Designing a nanobody against Cmr5

An isoleucine near the end of a helix offers a greasy side chain and a backbone open to hydrogen bonding, amid glutamates and lysines. It belongs to the target, the CRISPR type III-B/RAMP module-associated protein Cmr5 from Bacillota. All structures and outcomes here are computed, and none is measured.

Target sequence: MKITIEMSEVAYEIAKKVYSGKHTRTEGKIEINKITGMNEGSAQAFITIFLAMMNGEVYKRAFNNETNRLLFERIKRDFGNEYYIKALDAAQQHVYYYSTLDKGNLVGLQSIINEMRS

Starting nanobody: QVQLVESGGGLVQAGGSLRLSCAASRRASDFNYMAWFRQAPGKEREFVAKILNYIDYTTYGDSVKGRFTISRDNAEYLVYLQMDSLKPEDTAVYYCAARSRPGVDNGPEAYDYWGQGTQVTVSS

Predicted starting complex, target first:
């Protein structure tokens, strides 16, 4: 199933409950799947990426550009500038990681990061 | 059995406001979404608004965005539609609906349970 922006919007709200400790990662994964229809692998990846962004840590799975924009915008809205910078740092580390894999470059994500840091 | 009952419809002048209510026989949080749809004479049923009853996430149809607000009560047996800045083109039968199936699409075929509707008429 193609991941739409609305599926990602709902997944973000559930991932926040995982971050706050109201849900385990497994509970969050199941709930994202139940509500949005996002497959469990993608739901698990979404939670992992969100948590990495919140900690400024590299992540190794990729989502589409619309979802990346959403995550940065929503993290800024809900957690403020400190976490927004951490999320952009995590994404920059992901771009670097991906470039080492001989699969090409994440030009779209890099462009989003550059735009949002300006 | 799931029962949805709409109320609050009526006649209102353009620019006015109305608040619709939907009483559910089960808690709103027992569904993935609750929604409002509307149908004007000769037209297809149109998505108006929905609320994800778990986390207060809301979505609106383009024609009502900024004018209508969906919400629910604390007990989760009532869902509301606050309709402000009403226009004659808002005239329709308004339906409350609920879905338990996964997905985010706004088509009426995605909704499992429906109320009987309440008439809203906006005069010029």
């Amino acid at each position: 199933m193609k991941i739409t922006i609305e599926m990602s919007e709902v997944a973000y709200e559930i991932a926040k409950k995982v971050y706050s400790g109201k849900h385990t990662r497994t509970e969050g994964k199941i709930e994202i799947n139940k509500i949005t229809g996002m497959n469990e692998g993608s739901a698990q990846a979404f939670i992992t990426i969100f948590l990495a962004m919140m900690n400024g840590e590299v992540y190794k799975r990729a989502f589409n550009n619309e979802t990346n924009r959403l995550l940065f915008e929503r993290i800024k809205r809900d957690f403020g500038n400190e976490y927004y910078i951490k999320a952009l740092d995590a994404a920059q580390q992901h771009v670097y990681y991906y470039s080492t894999l001989d699969k090409g470059n994440l030009v779209g994500l890099q462009s989003i990061i550059n735009e949002m840091r300006s | 059995q799931v029962q949805l009952v709409e109320s609050g419809g009526g006649l209102v002048q353009a620019g006015g406001s109305l608040r619709l209510s939907c009483a559910a026989s089960r808690r709103a949080s027992d569904f993935n979404y609750m929604a409002w749809f509307r149908q004007a004479p000769g037209k297809e049923r149109e998505f108006v608004a929905k609320i994800l009853n778990y986390i207060d996430y809301t979505t609106y149809g383009d024609s009502v965005k900024g004018r209508f607000t969906i919400s629910r009560d604390n007990a989760e047996y009532l869902v509301y539609l606050q309709m402000d800045s009403l226009k004659p083109e808002d005239t329709a039968v308004y339906y409350c609906a609920a879905r338990s199936r996964p997905g985010v699409d706004n088509g009426p075929e995605a909704y499992d349970y429906w109320g009987q509707g309440t008439q809203v008429t906006v005069s010029s």

Numbering is sequential along each chain, not by an antibody scheme. Substitutions are always in the binder, whose CDR1, CDR2 and CDR3 loops face that isoleucine, the target's I35, and a helix bearing E6, V10 and K17.

Problem: Is the design with Y33W, I55V and P102S predicted to improve on the starting nanobody?

Solution: Yes, greatly, and all three are kept. In CDR1, Y33 only grazes the target, whereas the broader W33 rests against its V10 and I35. In CDR2, V55 retains the target's E13 and K17 and adds I14, while the binder's Y54 gains I14 and I35. In CDR3, S102 gives up proline's packing on the target's K34. Better hydrophobic coverage probably helps, though no substitution is tested alone.

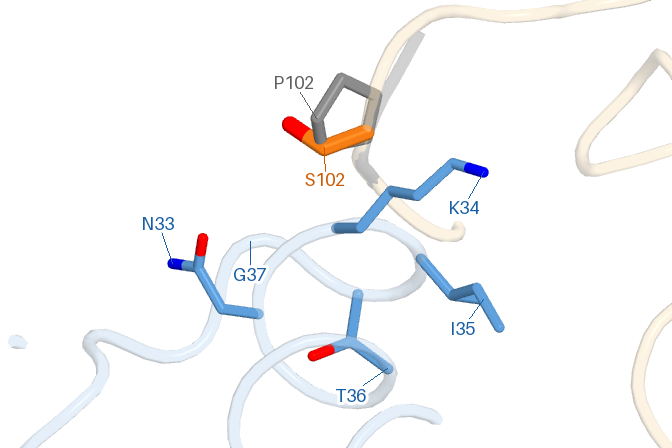
P102S beside the target's N33 to G37, with the old side chain gray, the new one orange and target residues blue. Each close-up shows one of several predicted models, with close polar atoms joined by dashes; the text counts only contacts that most of the models share.

Problem: True or false: N53S, Y54T and Y111F weaken predicted binding.

Solution: True, so they are set aside. T54 hydrogen bonds to the target's E31 but forfeits tyrosine's packing on I14, H23, E31 and I35 and its bond to H23. The binder's V55 also loses I14. Positions 53 and 111 make no lasting contact, so lost packing may be the cost in this setting.

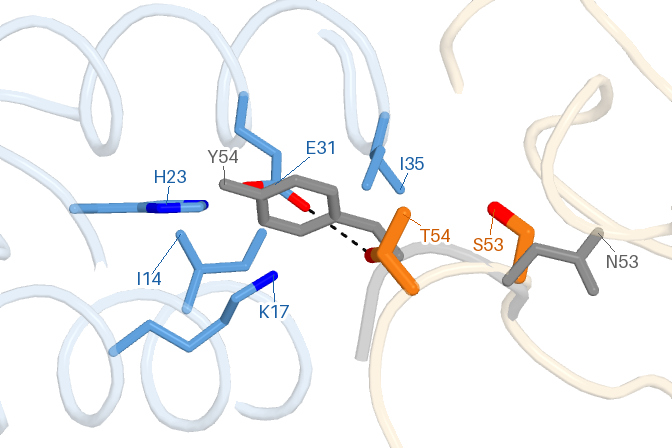
Y54T and N53S with the target's I14, K17, H23, E31 and I35.

Problem: How does the design with V55T, Y57I and T59A fare in prediction against the best design so far?

Solution: Far worse, with no reliable pose. In CDR2, Y57 lies across the target's E6, E9 and V10, a stretch isoleucine may cover poorly. V55T puts a hydroxyl by the target's nonpolar I14, while T59 only brushes E6.

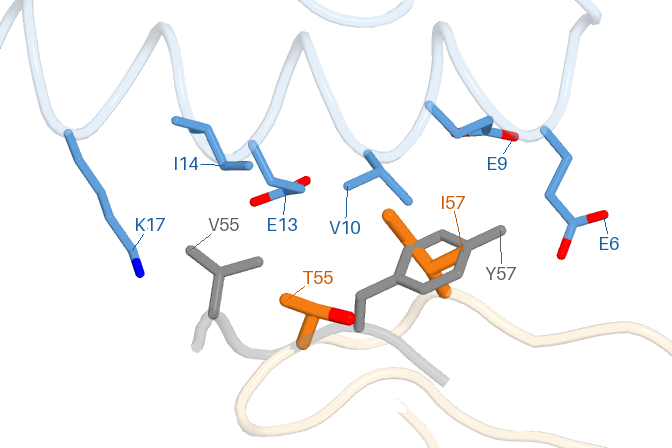
Y57I and V55T with the target's E6, E9, V10, E13, I14 and K17.

Problem: In which direction do D56E, T59V and S102L push predicted binding?

Solution: Sharply downward, with no dependable placement. The original residues only skim the target: D56 at E13, T59 at E6, and S102 around K34. Leucine might crowd that spot, but such light contacts do not explain the drop.

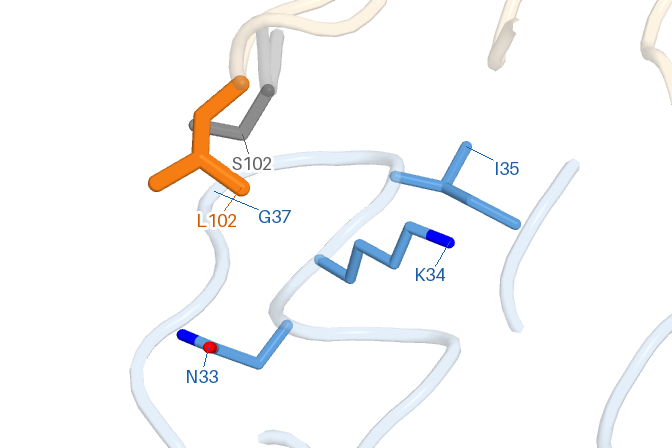
S102L overlaid on the earlier pose, near the target's N33, K34, I35 and G37.

Problem: Are W33E, Y54L, S102E and V104L predicted to improve on the best design so far?

Solution: No, they are a large step backward, and the pose is uncertain. W33E replaces the ring covering the target's V10 and I35 with a charge, a likely mismatch. Y54L cannot hydrogen bond to the target's H23, V104L enlarges a CDR3 residue seated on its E6, M7 and T36, and S102E adds another acid.

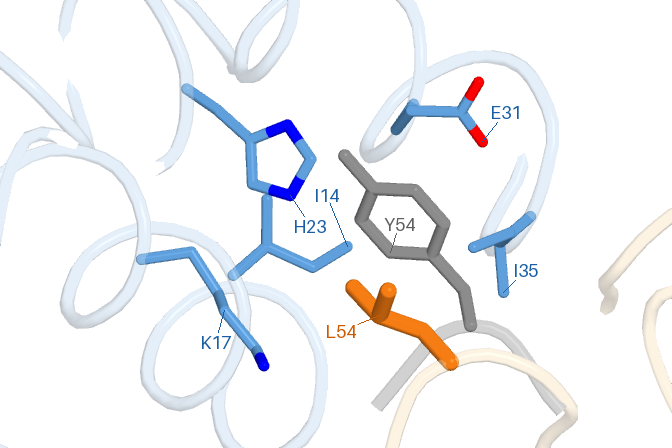
Y54L overlaid on the earlier pose, near the target's I14, H23, E31 and I35.

Problem: True or false: Y57E, G103S and V104L make a weaker binder in the model.

Solution: True, much weaker, with no convincing pose. E57 could repel the target's E6 and E9. G103 in CDR3 bonds backbone to backbone with the target's I35, an approach that any side chain may hinder, and V104L again alters its neighbor.

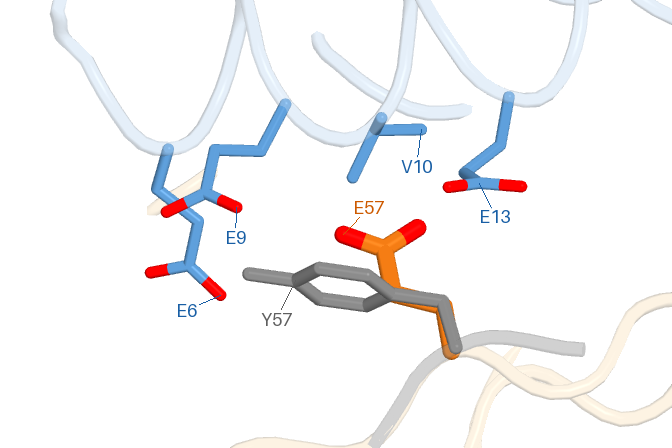
Y57E overlaid on the earlier pose, near the target's E6, E9, V10 and E13.

Problem: How do Y54H, Y57R and G103K fare in prediction?

Solution: Far worse, and the complex cannot be placed reliably. Arginine might seem suited to the target's E6 and E9, but it replaces a ring that also covers V10. H54 shortens the ring reaching the target's H23, and K103 adds bulk at the backbone bond to I35. Any could be responsible.

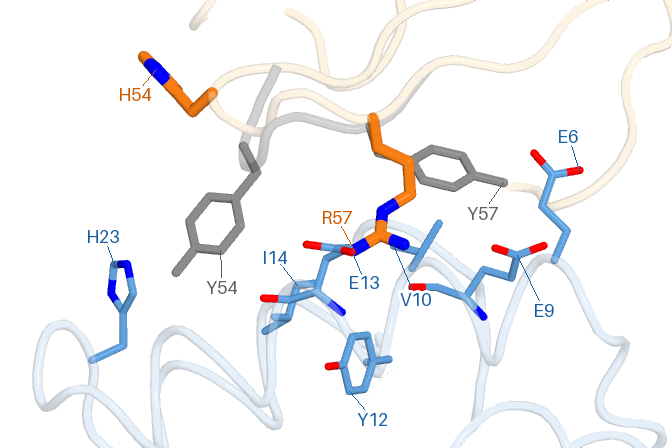
Y54H and Y57R overlaid on the earlier pose, near the target's E6, E9, V10, E13 and H23.

Problem: Which way do L52N, Y54S, Y57E and G103V move modelled binding?

Solution: Steeply downward, leaving no trustworthy pose. In CDR2, N52 puts a polar group where leucine meets the target's V10 and I35, and both tyrosine rings go. Valine also restricts the backbone at 103. These effects cannot be separated.

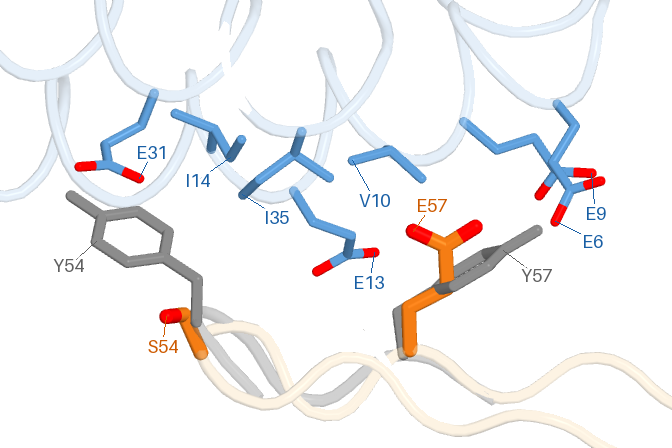
Y54S and Y57E overlaid on the earlier pose, near the target's E6, E9, V10, I14, E31 and I35.

Problem: Is the design with W33P, K50L, D56S and Y57L a predicted improvement?

Solution: No, it falls far behind and has no settled pose. Leucine cannot form the salt bridge that K50 in CDR2 makes with the target's E6. Both rings on the target's V10 also disappear, which plausibly matters more than D56's faint contact with E13.

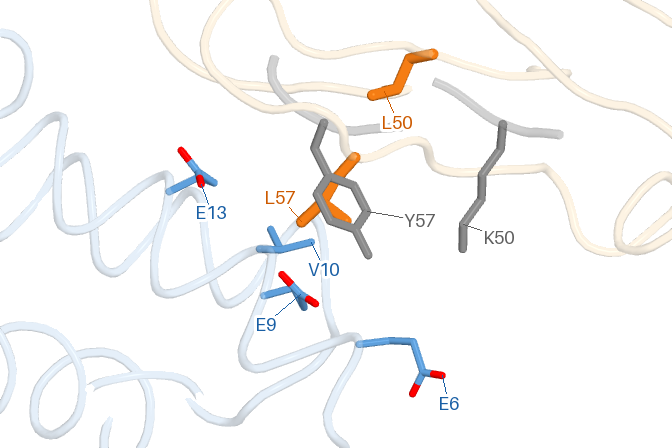
Y57L and K50L with the target's E6, E9, V10 and E13.

Problem: True or false: L52A, Y54T and D105G weaken predicted binding.

Solution: False, it strengthens, and all three carry forward. A52 gives up leucine's packing on the target's V10 and I35. T54 trades tyrosine's contacts for a hydrogen bond to the target's E31 and another, through its own backbone, to K17. The binder's W33 now bonds to the I35 backbone, and Y57 to E9. Position 105 makes no lasting contact. Y54T appeared in a losing design earlier, so context seems to matter; perhaps the smaller A52 lets the loops settle differently.

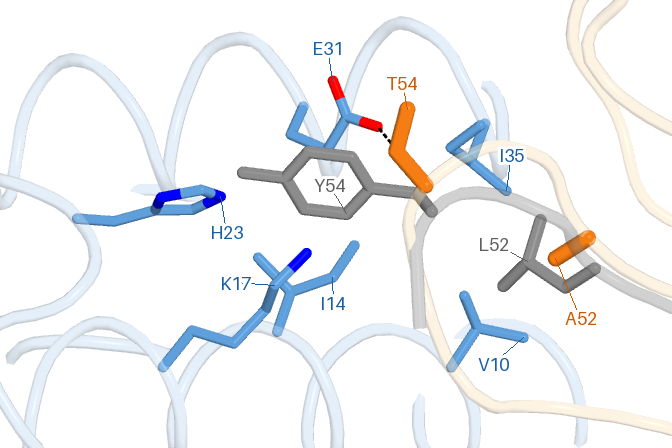
Y54T and L52A with the target's V10, I14, K17, H23, E31 and I35.

Problem: How do A28L, N53S, S100V and Y111F fare in prediction against the best design so far?

Solution: Better, and all four are kept. None of the new residues touches the target steadily. The binder's V55 gains packing on the target's I35, while Y57 loses its bond to E9. The contacts do not clearly explain the gain, which may come from loop shape.

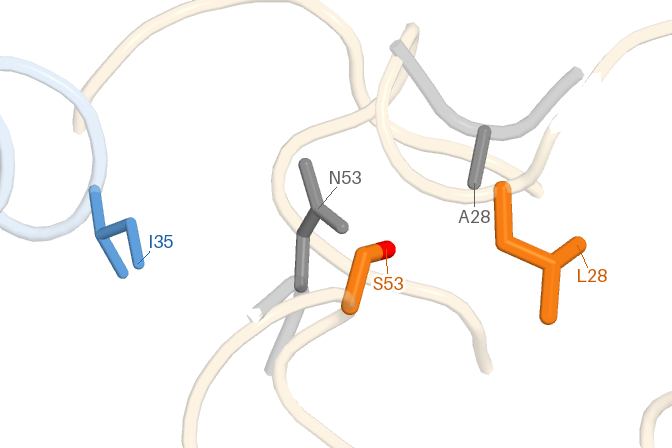
N53S and A28L with the target's I35.

Problem: In which direction do N32A, T54K and S102K push computed binding?

Solution: Strongly downward. In CDR1, N32 hydrogen bonds to the target's K34, including its backbone, and packs on K34 and I35; alanine scarcely reaches either. K54 keeps the bond to the target's K17 but only packs on E31. K102 swaps serine's bond to the K34 backbone for one to the target's N33 and packs nearby. The new contacts apparently cannot replace the lost bonds.

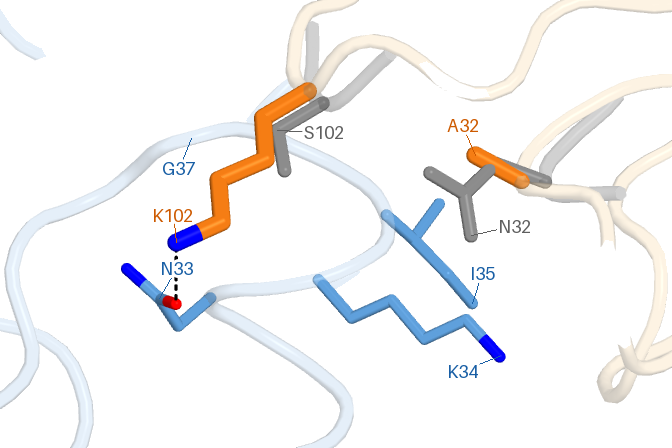
S102K and N32A with the target's N33, K34, I35 and G37.

Problem: Are T54N, G103R and V104I predicted to be an improvement?

Solution: No, a large step backward. N54 preserves both of threonine's bonds, which points suspicion at CDR3. R103 loses the backbone bond to the target's I35, and I104 keeps M7 but leaves E6 and T36. The binder's N32 also loses a bond to K34, and V55 slips off I35.

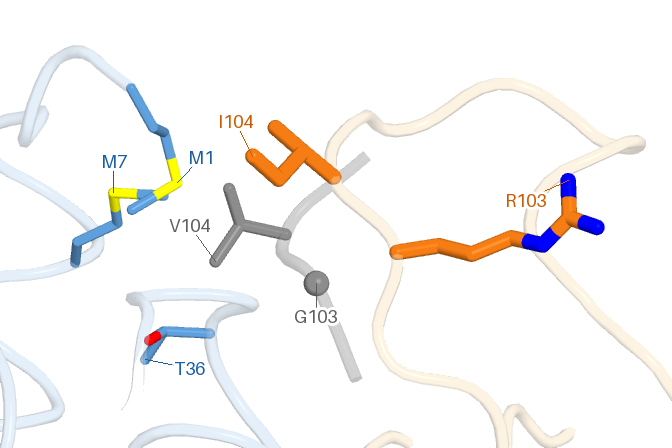
V104I and G103R near the target's M1, M7 and T36, with the old binder overlaid on the new pose.

Problem: True or false: N32L, T54Y and Y57R make a weaker binder in the model.

Solution: True, much weaker, with no credible pose. Leucine lacks the amide that bonds to the target's K34, and arginine removes the ring on E6, E9 and V10. Tyrosine displaces the threonine bonded to the target's E31, but cannot be judged separately.

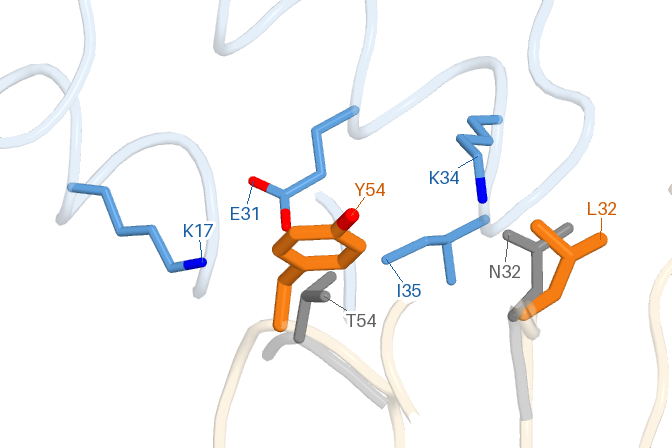
T54Y and N32L overlaid on the earlier pose, near the target's K17, E31, K34 and I35.

Problem: How do N32E, T54Q and V104Q fare in prediction?

Solution: Far worse. Despite its opposite charge, E32 merely packs on the target's K34. Q54 keeps the bond to the target's K17 but loses E31, and Q104 retains only E6. The binder's Y57 regains its bond to E9, while G103's backbone bond shifts from I35 to K34, suggesting that the longer side chains disturb the fit.

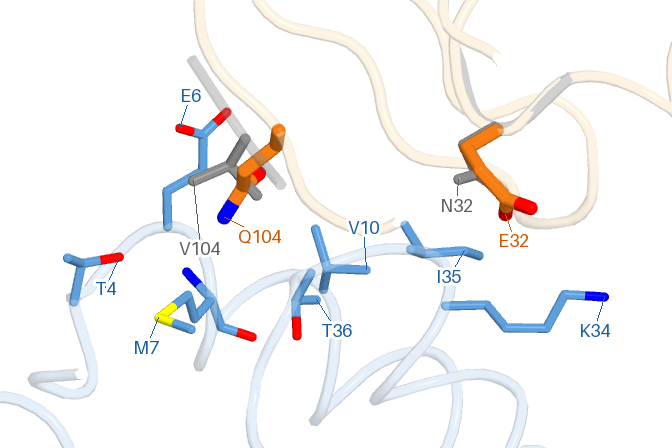
V104Q and N32E with the target's E6, M7, K34, I35 and T36.

Problem: Which way do S29D, Y57R and G103N move predicted binding?

Solution: Far downward, with the pose unresolved. S29 in CDR1 only grazes the target's K34, so likelier causes are losing the ring on E6, E9 and V10 and the glycine against I35.

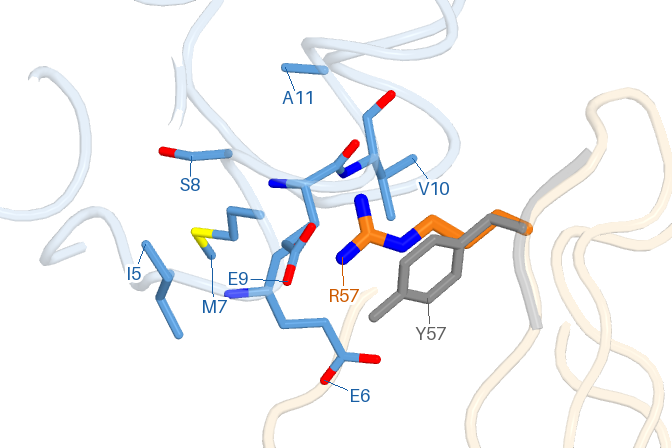
Y57R overlaid on the earlier pose, near the target's I5 to A11.

Problem: Is the design with T54V, Y57I and S102D a predicted improvement?

Solution: No, it is much worse and has no reliable placement. Valine matches threonine's shape but lacks a hydroxyl for the target's E31. Aspartate cannot donate serine's hydrogen bond to the K34 backbone, and position 57 again loses its ring. Each may contribute.

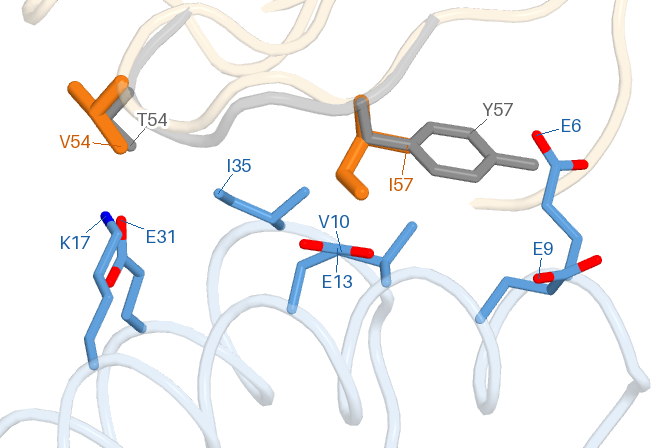
Y57I and T54V overlaid on the earlier pose, near the target's E6, E9, V10, K17 and E31.

Problem: True or false: N32D, D56K, Y57M and G103V weaken predicted binding.

Solution: True, severely, with no dependable pose. D32 lacks the amide donor for the target's K34 backbone, M57 lacks a flat ring, and V103 may crowd the target's I35. Any attraction between K56 and the target's E13 seems insufficient.

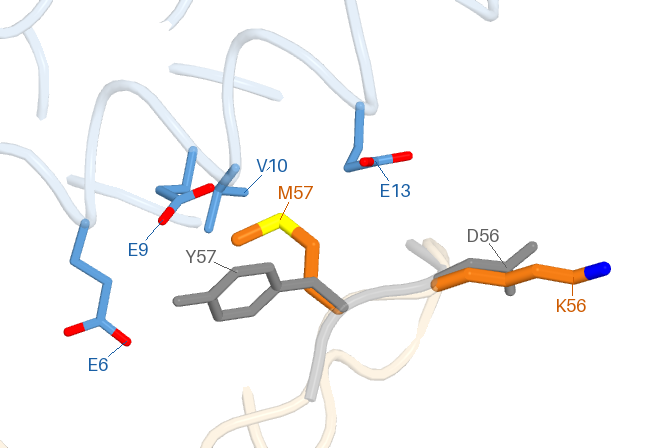
Y57M and D56K overlaid on the earlier pose, near the target's E6, E9, V10 and E13.

The best design overall carries A28L, Y33W, L52A, N53S, Y54T, I55V, S100V, P102S, D105G and Y111F. It is predicted to bind far better than the start, with a confidently modelled interface.

Final sequence: QVQLVESGGGLVQAGGSLRLSCAASRRLSDFNWMAWFRQAPGKEREFVAKIASTVDYTTYGDSVKGRFTISRDNAEYLVYLQMDSLKPEDTAVYYCAARVRSGVGNGPEAFDYWGQGTQVTVSS

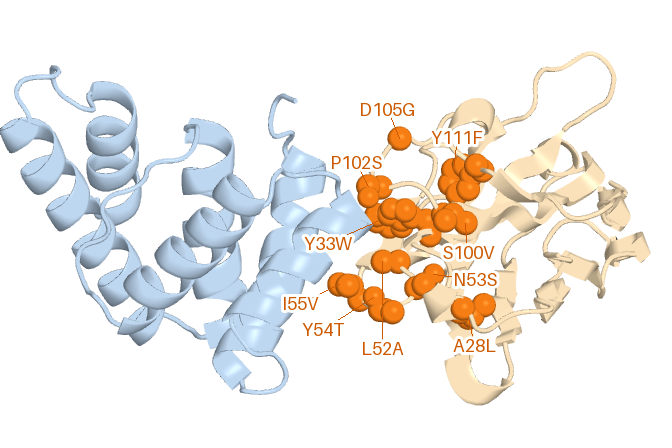
The whole final complex, with the target pale blue, the binder pale orange and side chains that differ from the start as orange spheres.

The predictions favor surrounding the target's I35 with packing and backbone hydrogen bonds. The binder's W33 covers V10 and I35 and bonds to the I35 backbone, G103 bonds to that backbone too, and the small polar N32 and S102 hold K34. Compact, nonpolar valines suit position 55, against the target's I14, E31 and I35, and position 104, against E6, M7 and T36. The target's acidic helix takes an aromatic Y57 and a positive K50, paired with E6. T54 bonds to the target's K17 and E31, and is favored in designs that also carry A52 and G105.

The predictions discourage replacing the binder's N32, W33, Y57 or G103, enlarging S102 or V104, and adding charges simply because an opposite charge lies nearby. Since substitutions always come in groups, these are patterns across designs rather than isolated effects.